Interviewer: What surface of the target does this binder cover?

Designer: A largely acidic stretch of strands and adjoining loops, with exposed tyrosines, a valine and a short helix. It belongs to a bacterial DUF2283 domain-containing protein, and the binder is a nanobody. All structures and binding effects here are computed predictions, not laboratory measurements.

Interviewer: I number each chain sequentially, without an antibody scheme.

The target is: MKLNYYPETDSLYIDLSERPSVESREVSEGVVLDYDAQGNLVGIDIDNASKKVQLKELILSKLPGKVQTIAAWRIAT

The starting nanobody is: EVQLVESGGGLVQAGGSLRLSCAASGFAVSGAKVTWYRQAPGKEREWVAAIYSAGLTIYADSVKGRFTISRDNSKNTVYLQMNSLKPEDTAVYYCNVRFWDSNGELEQYWGQGTQVTVSS

Predicted structure:
């Protein structure tokens, strides 16, 4: 599962599957679900994401995988 | 190379109409999400309308019933028909495209923008 945030548009795309989307449905203003040919959810597209989603915190609980912490890079300009 | 060129902006009286065009090259609009954004001076950029690759069209509440997004795949162009224009619609209008590139990355590109000015 990939979370793609685009600061320039304040949009968040949650990529749930490699399968292509063939149908899309708006469930609320600027919130769209993408489906494959079998009707399975493959993506979630959220416009104005910072106004709808808590982007500063991600908590993963009881997922079947191992948690890996990645140290953030601080880029000197 | 991906390019987006907006056109069709101008000066119009309140209640008037304009049609914006976003002509695309380097990718097919039929396979992309194309979104119109607008930004007035000193204000945050705001989402206006989008068309998905599957053909779904969505609109911000502020423009529903007045604006229509459409796509002509043969011309590789997306349009924004703007009717019943109001002074608050005055902004630079940008098209934005998002699509899966050949490496499987979800990429995003901007046009240069076109000015829309609505006088009272």

Every mutation is in the nanobody, and each variant is built on and compared with the incumbent, the best design so far. I only have budget for variants that improve binding. Does N96R qualify? N96, in CDR3, just grazes target T9.

Designer: It doesn't; predicted binding is flat. Arginine only brushes target Y6, T9 and S11, while contacts elsewhere shuffle, including the loss of binder E44's salt bridge to target K51. The extra length apparently finds no firm partner, and the starting design stays.

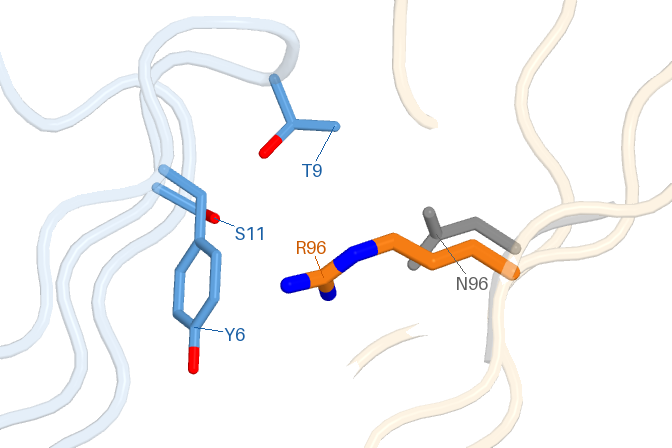
N96R near target Y6, T9 and S11, with the old side chain gray, the new one orange and target residues blue. These views use one predicted model apiece and draw its polar contacts as dashes; some don't hold up in repeat predictions, and the text doesn't count them.

Interviewer: In CDR2, L56 rests on target S24, R25 and V32, while Y59 skims target E26 and E29. Would L56Y with Y59W outcompete the incumbent?

Designer: No, it is predicted to lose badly, with no reliable bound arrangement. Either larger ring might crowd the interface, but their effects can't be separated.

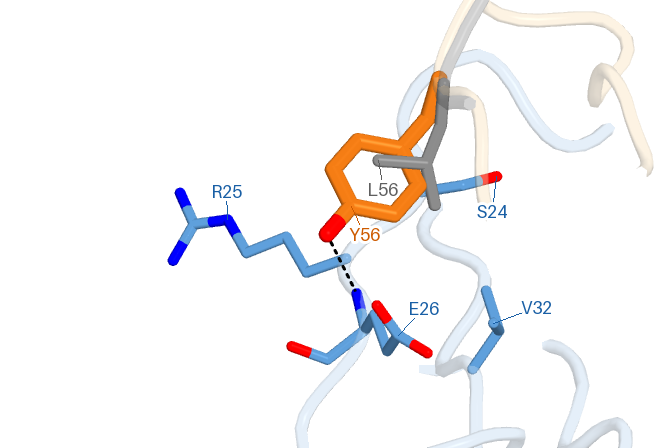
L56Y with target S24, R25, E26 and V32.

Interviewer: I'm planning to introduce N96T, again replacing that light touch on target T9. What happens to binding?

Designer: Predicted binding decreases. Threonine makes no lasting target contact, and binder E44's salt bridge goes again. A short, branched side chain may simply fail to reach.

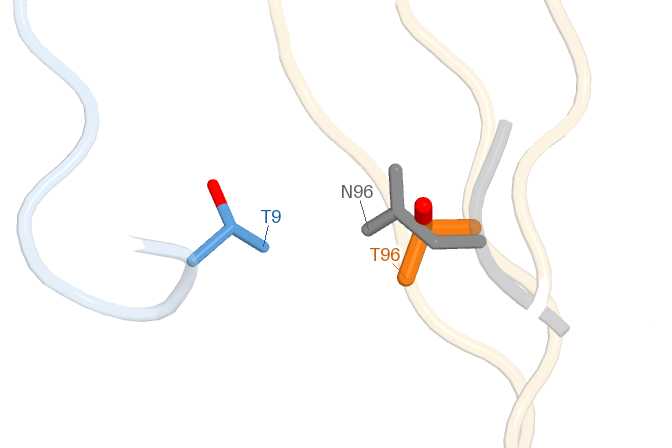
N96T beside target T9.

Interviewer: In CDR3, R98 lies against target Y13 and pairs with D45. L106 packs against target Y6 and Y13, and hydrogen-bonds to Y6 through the backbone. Would you expect R98S with L106F to help engagement?

Designer: No, it should hinder it severely. Serine loses hold of the target, phenylalanine keeps only the packing on Y6, and binder A54 leaves target E23. Removing a positive charge from an acidic surface is a plausible cause, though neither mutation is isolated.

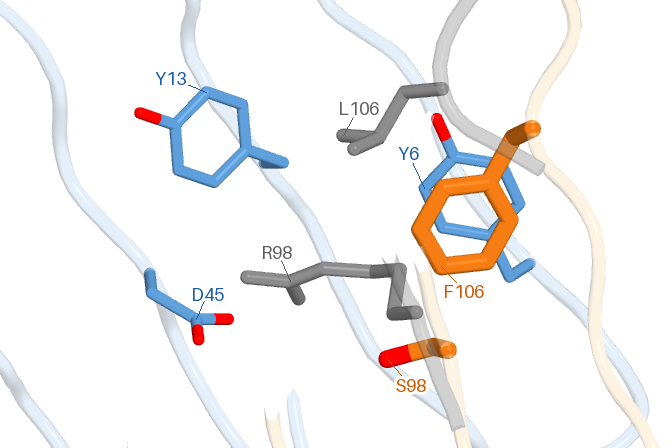
R98S and L106F with target Y6, Y13 and D45.

Interviewer: In CDR2, Y52 sits against target S24, V32 and D45, hydrogen-bonding to D45, and I58 covers target E26 and V32. Does Y52E with I58L reduce affinity?

Designer: Yes, predicted affinity falls sharply, and no convincing complex emerges. Glutamate would put a negative charge beside the target's aspartate, although the leucine may contribute too.

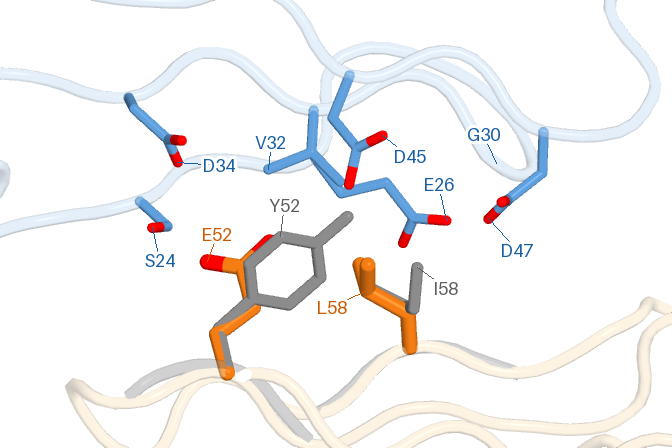
Y52E and I58L, laid onto the earlier design's pose, near target S24, E26, V32, D45 and D47.

Interviewer: Does Y52S alone earn a place in my budget? It replaces the same ring and its bond to target D45.

Designer: It doesn't; predicted binding goes far down, with no dependable placement. Serine has a hydroxyl, but is probably too short to cover target V32 or reach the aspartate.

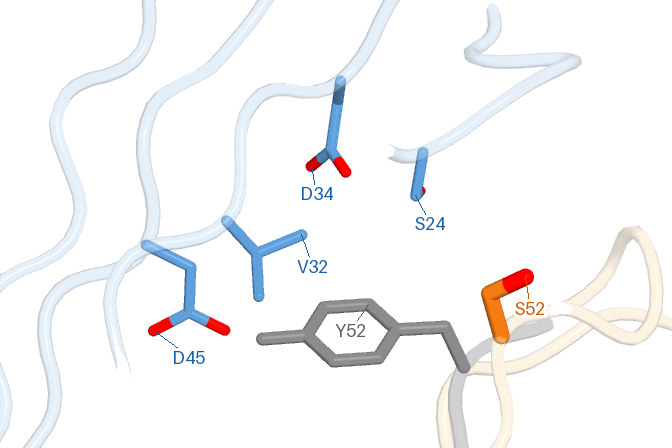
Y52S with target S24, V32, D34 and D45.

Interviewer: Would L56I with I58T outcompete the incumbent? L56 contacts target S24, R25 and V32, and I58 contacts target E26 and V32.

Designer: Yes, plausibly it would. Isoleucine keeps the leucine's partners, while threonine retains only E26. Binder W47 gains target N48, binder Y52 leaves target S24, and binder E44's salt bridge goes. A smaller, more polar residue may suit the glutamate's surroundings, but the contacts don't clearly explain the gain. Both mutations carry forward in the new incumbent.

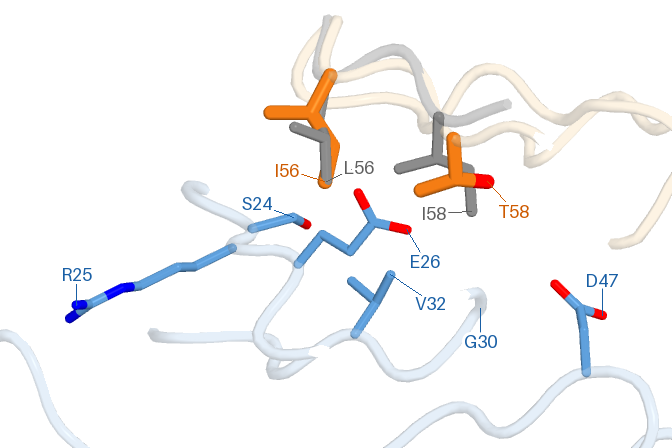
L56I and I58T with target S24, R25, E26 and V32.

Interviewer: I'm planning Y52F. The tyrosine now packs against target V32 and D45 and hydrogen-bonds to D45. What happens?

Designer: Binding is predicted to decrease steeply, leaving no trustworthy pose. Phenylalanine lacks only the hydroxyl, so that hydrogen bond probably matters. Taken with serine, this suggests the site needs both the ring and its polar tip.

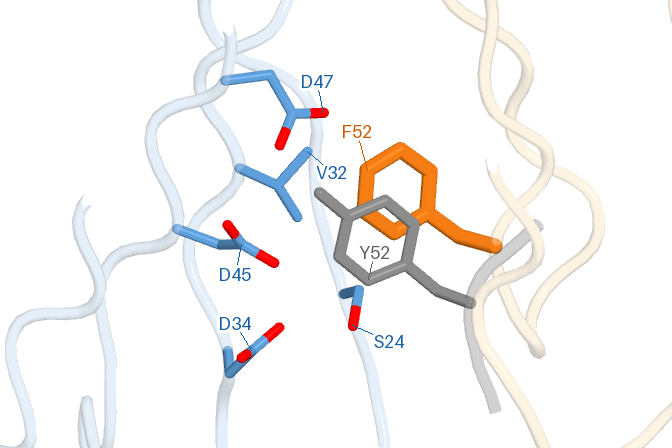
Y52F with target V32, D45 and D47.

Interviewer: A54, in CDR2, touches target E23, and R98 still meets target Y13 and D45. Would you expect A54I with R98S to help?

Designer: No, it should hinder engagement greatly; the binder finds no settled position. Both variants containing R98S fare badly, which casts suspicion on losing the salt bridge, but isoleucine could also be too bulky here.

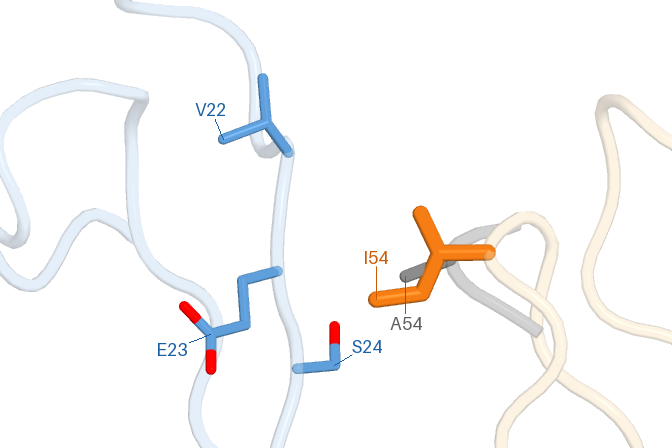
A54I with target V22, E23 and S24.

Interviewer: Does A54Q with I56Y reduce affinity? A54 rests on target E23, and I56 on target S24, R25 and V32.

Designer: Yes, modelled affinity drops heavily, without a credible complex. Both mutations add bulk, so this part of CDR2 may have little spare room. Tyrosine at 56 has now appeared in two poor variants, though never alone.

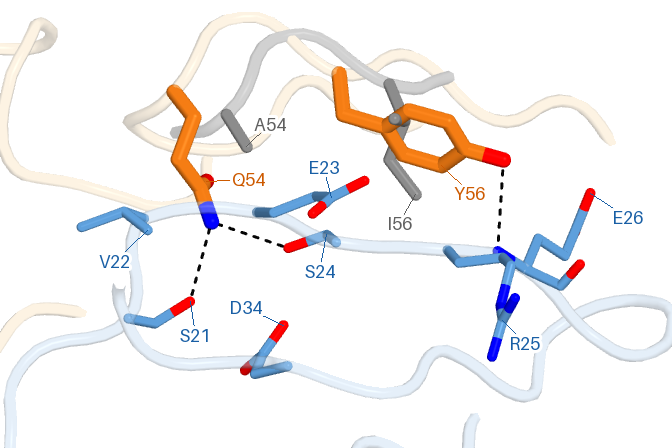
A54Q and I56Y with target V22, E23, S24 and R25.

Interviewer: T58 packs against target E26. Does T58R qualify for my budget?

Designer: It doesn't; predicted binding goes down a long way. Arginine does form salt bridges with target E26 and D47, but the binder's framework W47 loses its packing on target E29 and G30 and a hydrogen bond to D47. The long side chain seems to displace a neighbor worth more than the new charge pairs.

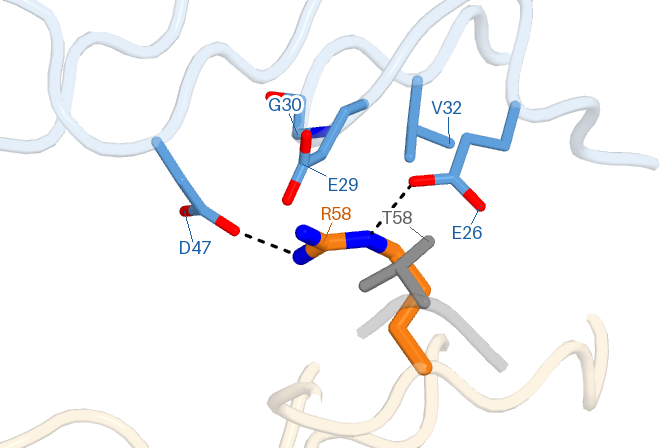
T58R with target E26, E29, G30 and D47.

Interviewer: Would T58G with Y59I outcompete the incumbent? T58 has that contact with target E26, and Y59 only brushes target E26 and E29.

Designer: No, plausibly it would lose by a wide margin, and its placement is uncertain. Glycine removes the packing and may loosen the strand, while Y59 might support the nanobody's own fold. Either could be responsible.

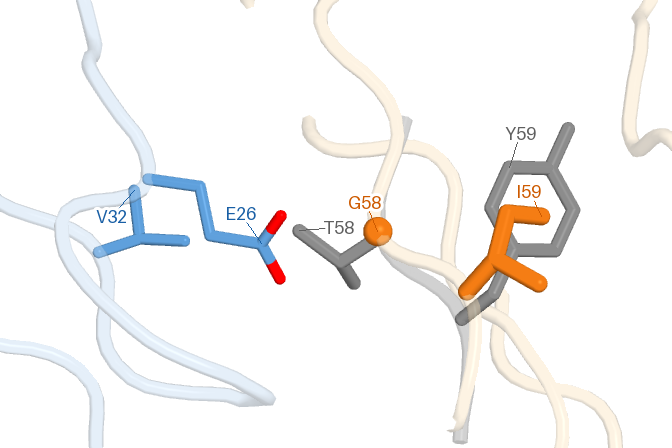
T58G and Y59I with target E26 and V32.

Interviewer: I'm planning G104R with L106F, both in CDR3. G104 has no stable target contact, and L106 lies on target Y6 and Y13. What happens to binding?

Designer: Predicted binding increases. Arginine forms a salt bridge with target D15, hydrogen-bonds to the backbone of S17 and packs against E18. Phenylalanine keeps both target tyrosines and has a backbone hydrogen bond to Y6. The charge probably reaches an underused acidic patch while the ring suits its aromatic neighbors, though the credit belongs to the pair. Both join the incumbent.

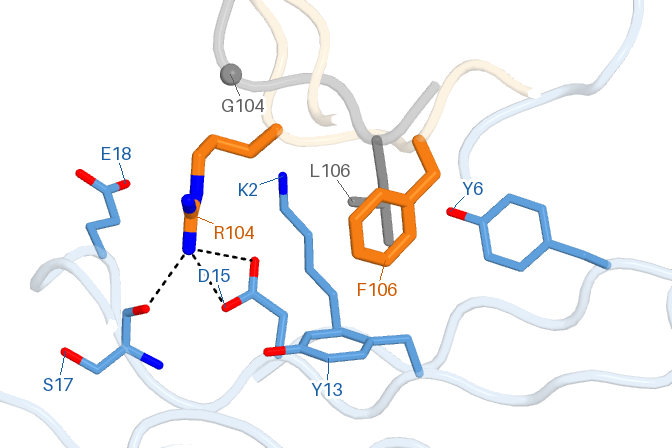
G104R and L106F with target Y6, Y13, D15, S17 and E18.

Interviewer: Y52 contacts target V32 and D45, and R98 forms a salt bridge with that same aspartate. Would you expect Y52D with R98E to help?

Designer: No, it should hinder engagement badly, and no clear binding mode survives. Both of the aspartate's partners become acids, likely turning attraction into repulsion.

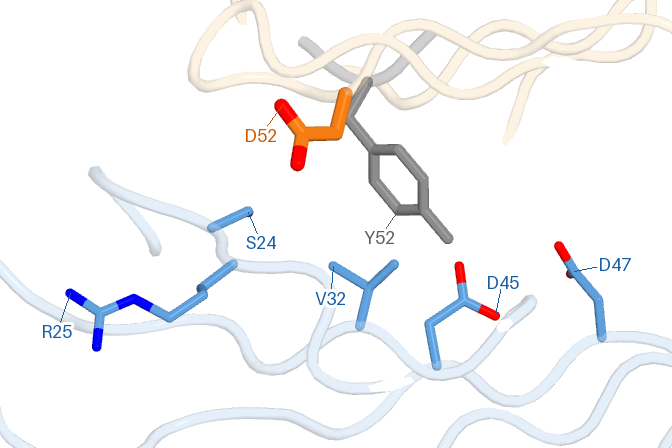
Y52D with target V32, D45 and D47.

Interviewer: K33, in CDR1, forms salt bridges with target D45 and D47, and Y52 still holds target V32 and D45. Does K33E with Y52P reduce affinity?

Designer: Yes, computed affinity falls drastically, with no reliable pose. Glutamate would face like charges, and proline removes the ring and hydroxyl. Since other Y52 replacements do this much damage alone, the cost of K33E itself is unknown.

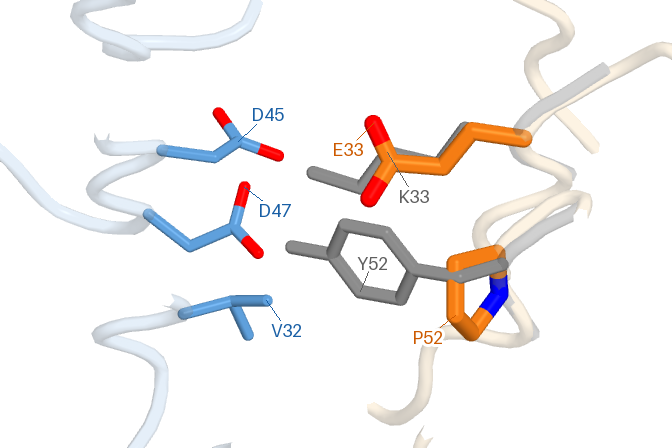
K33E and Y52P, laid onto the earlier design's pose, near target V32, D45 and D47.

Interviewer: N96 still only grazes target T9. Does N96H merit the budget?

Designer: It qualifies; predicted binding goes up. Histidine packs against target T9, and binder K33 adds packing on target D45. Some packing is lost between binder and target: W47 on N48, Y52 on D45 and W100 on D15. A compact ring may fill a gap that threonine can't span and flexible arginine only skims. It becomes the incumbent.

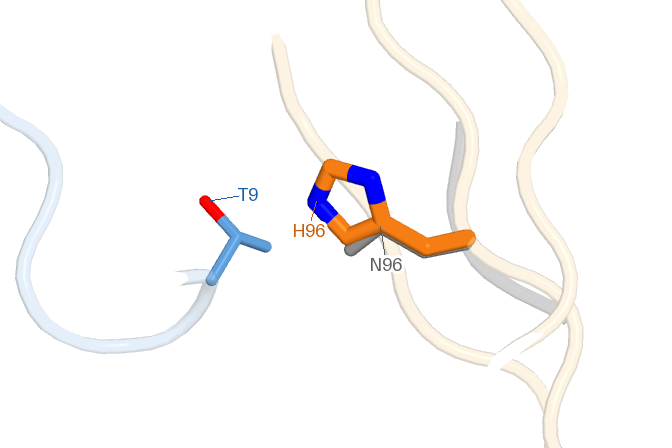
N96H beside target T9.

Interviewer: Which design is best overall?

Designer: That one, carrying L56I, I58T, N96H, G104R and L106F. It is predicted to bind far better than the start, with a confidently modelled interface.

Its sequence is: EVQLVESGGGLVQAGGSLRLSCAASGFAVSGAKVTWYRQAPGKEREWVAAIYSAGITTYADSVKGRFTISRDNSKNTVYLQMNSLKPEDTAVYYCHVRFWDSNREFEQYWGQGTQVTVSS

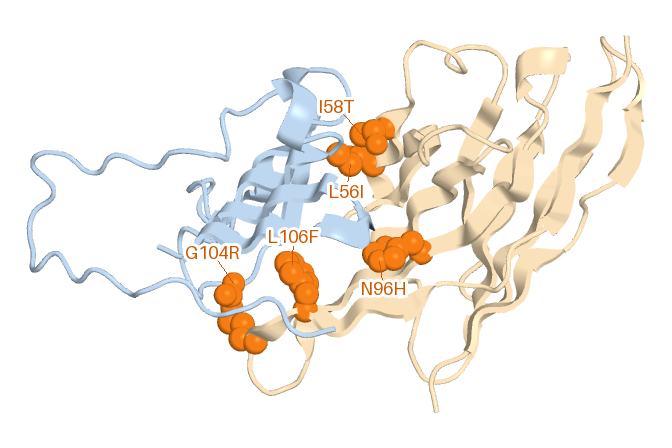
The whole final complex, with the target pale blue, the binder pale orange and side chains that differ from the start as orange spheres.

Interviewer: So what does this target want from a binder?

Designer: The predictions favor well-placed positive charges: binder K33 against target D45 and D47, R98 against D45, and R104 against D15. They strongly favor tyrosine at 52, whose ring covers target V32 and whose hydroxyl, in the final model, bonds to D47.

Nearby, they favor modest side chains: alanine at 54, isoleucine at 56 and threonine at 58, leaving room for binder W47 on target E29, G30 and D47. Rings suit the rest of the surface, with binder F106 and W100 on the target's tyrosines, and H96, Y37 and W110 around target T9.

They argue against replacing Y52, putting acids opposite the target's aspartates, removing R98 or adding bulk to CDR2, though several of those warnings rest on paired mutations. Even on this acidic surface, a new salt bridge is favored only where it leaves the neighboring packing intact.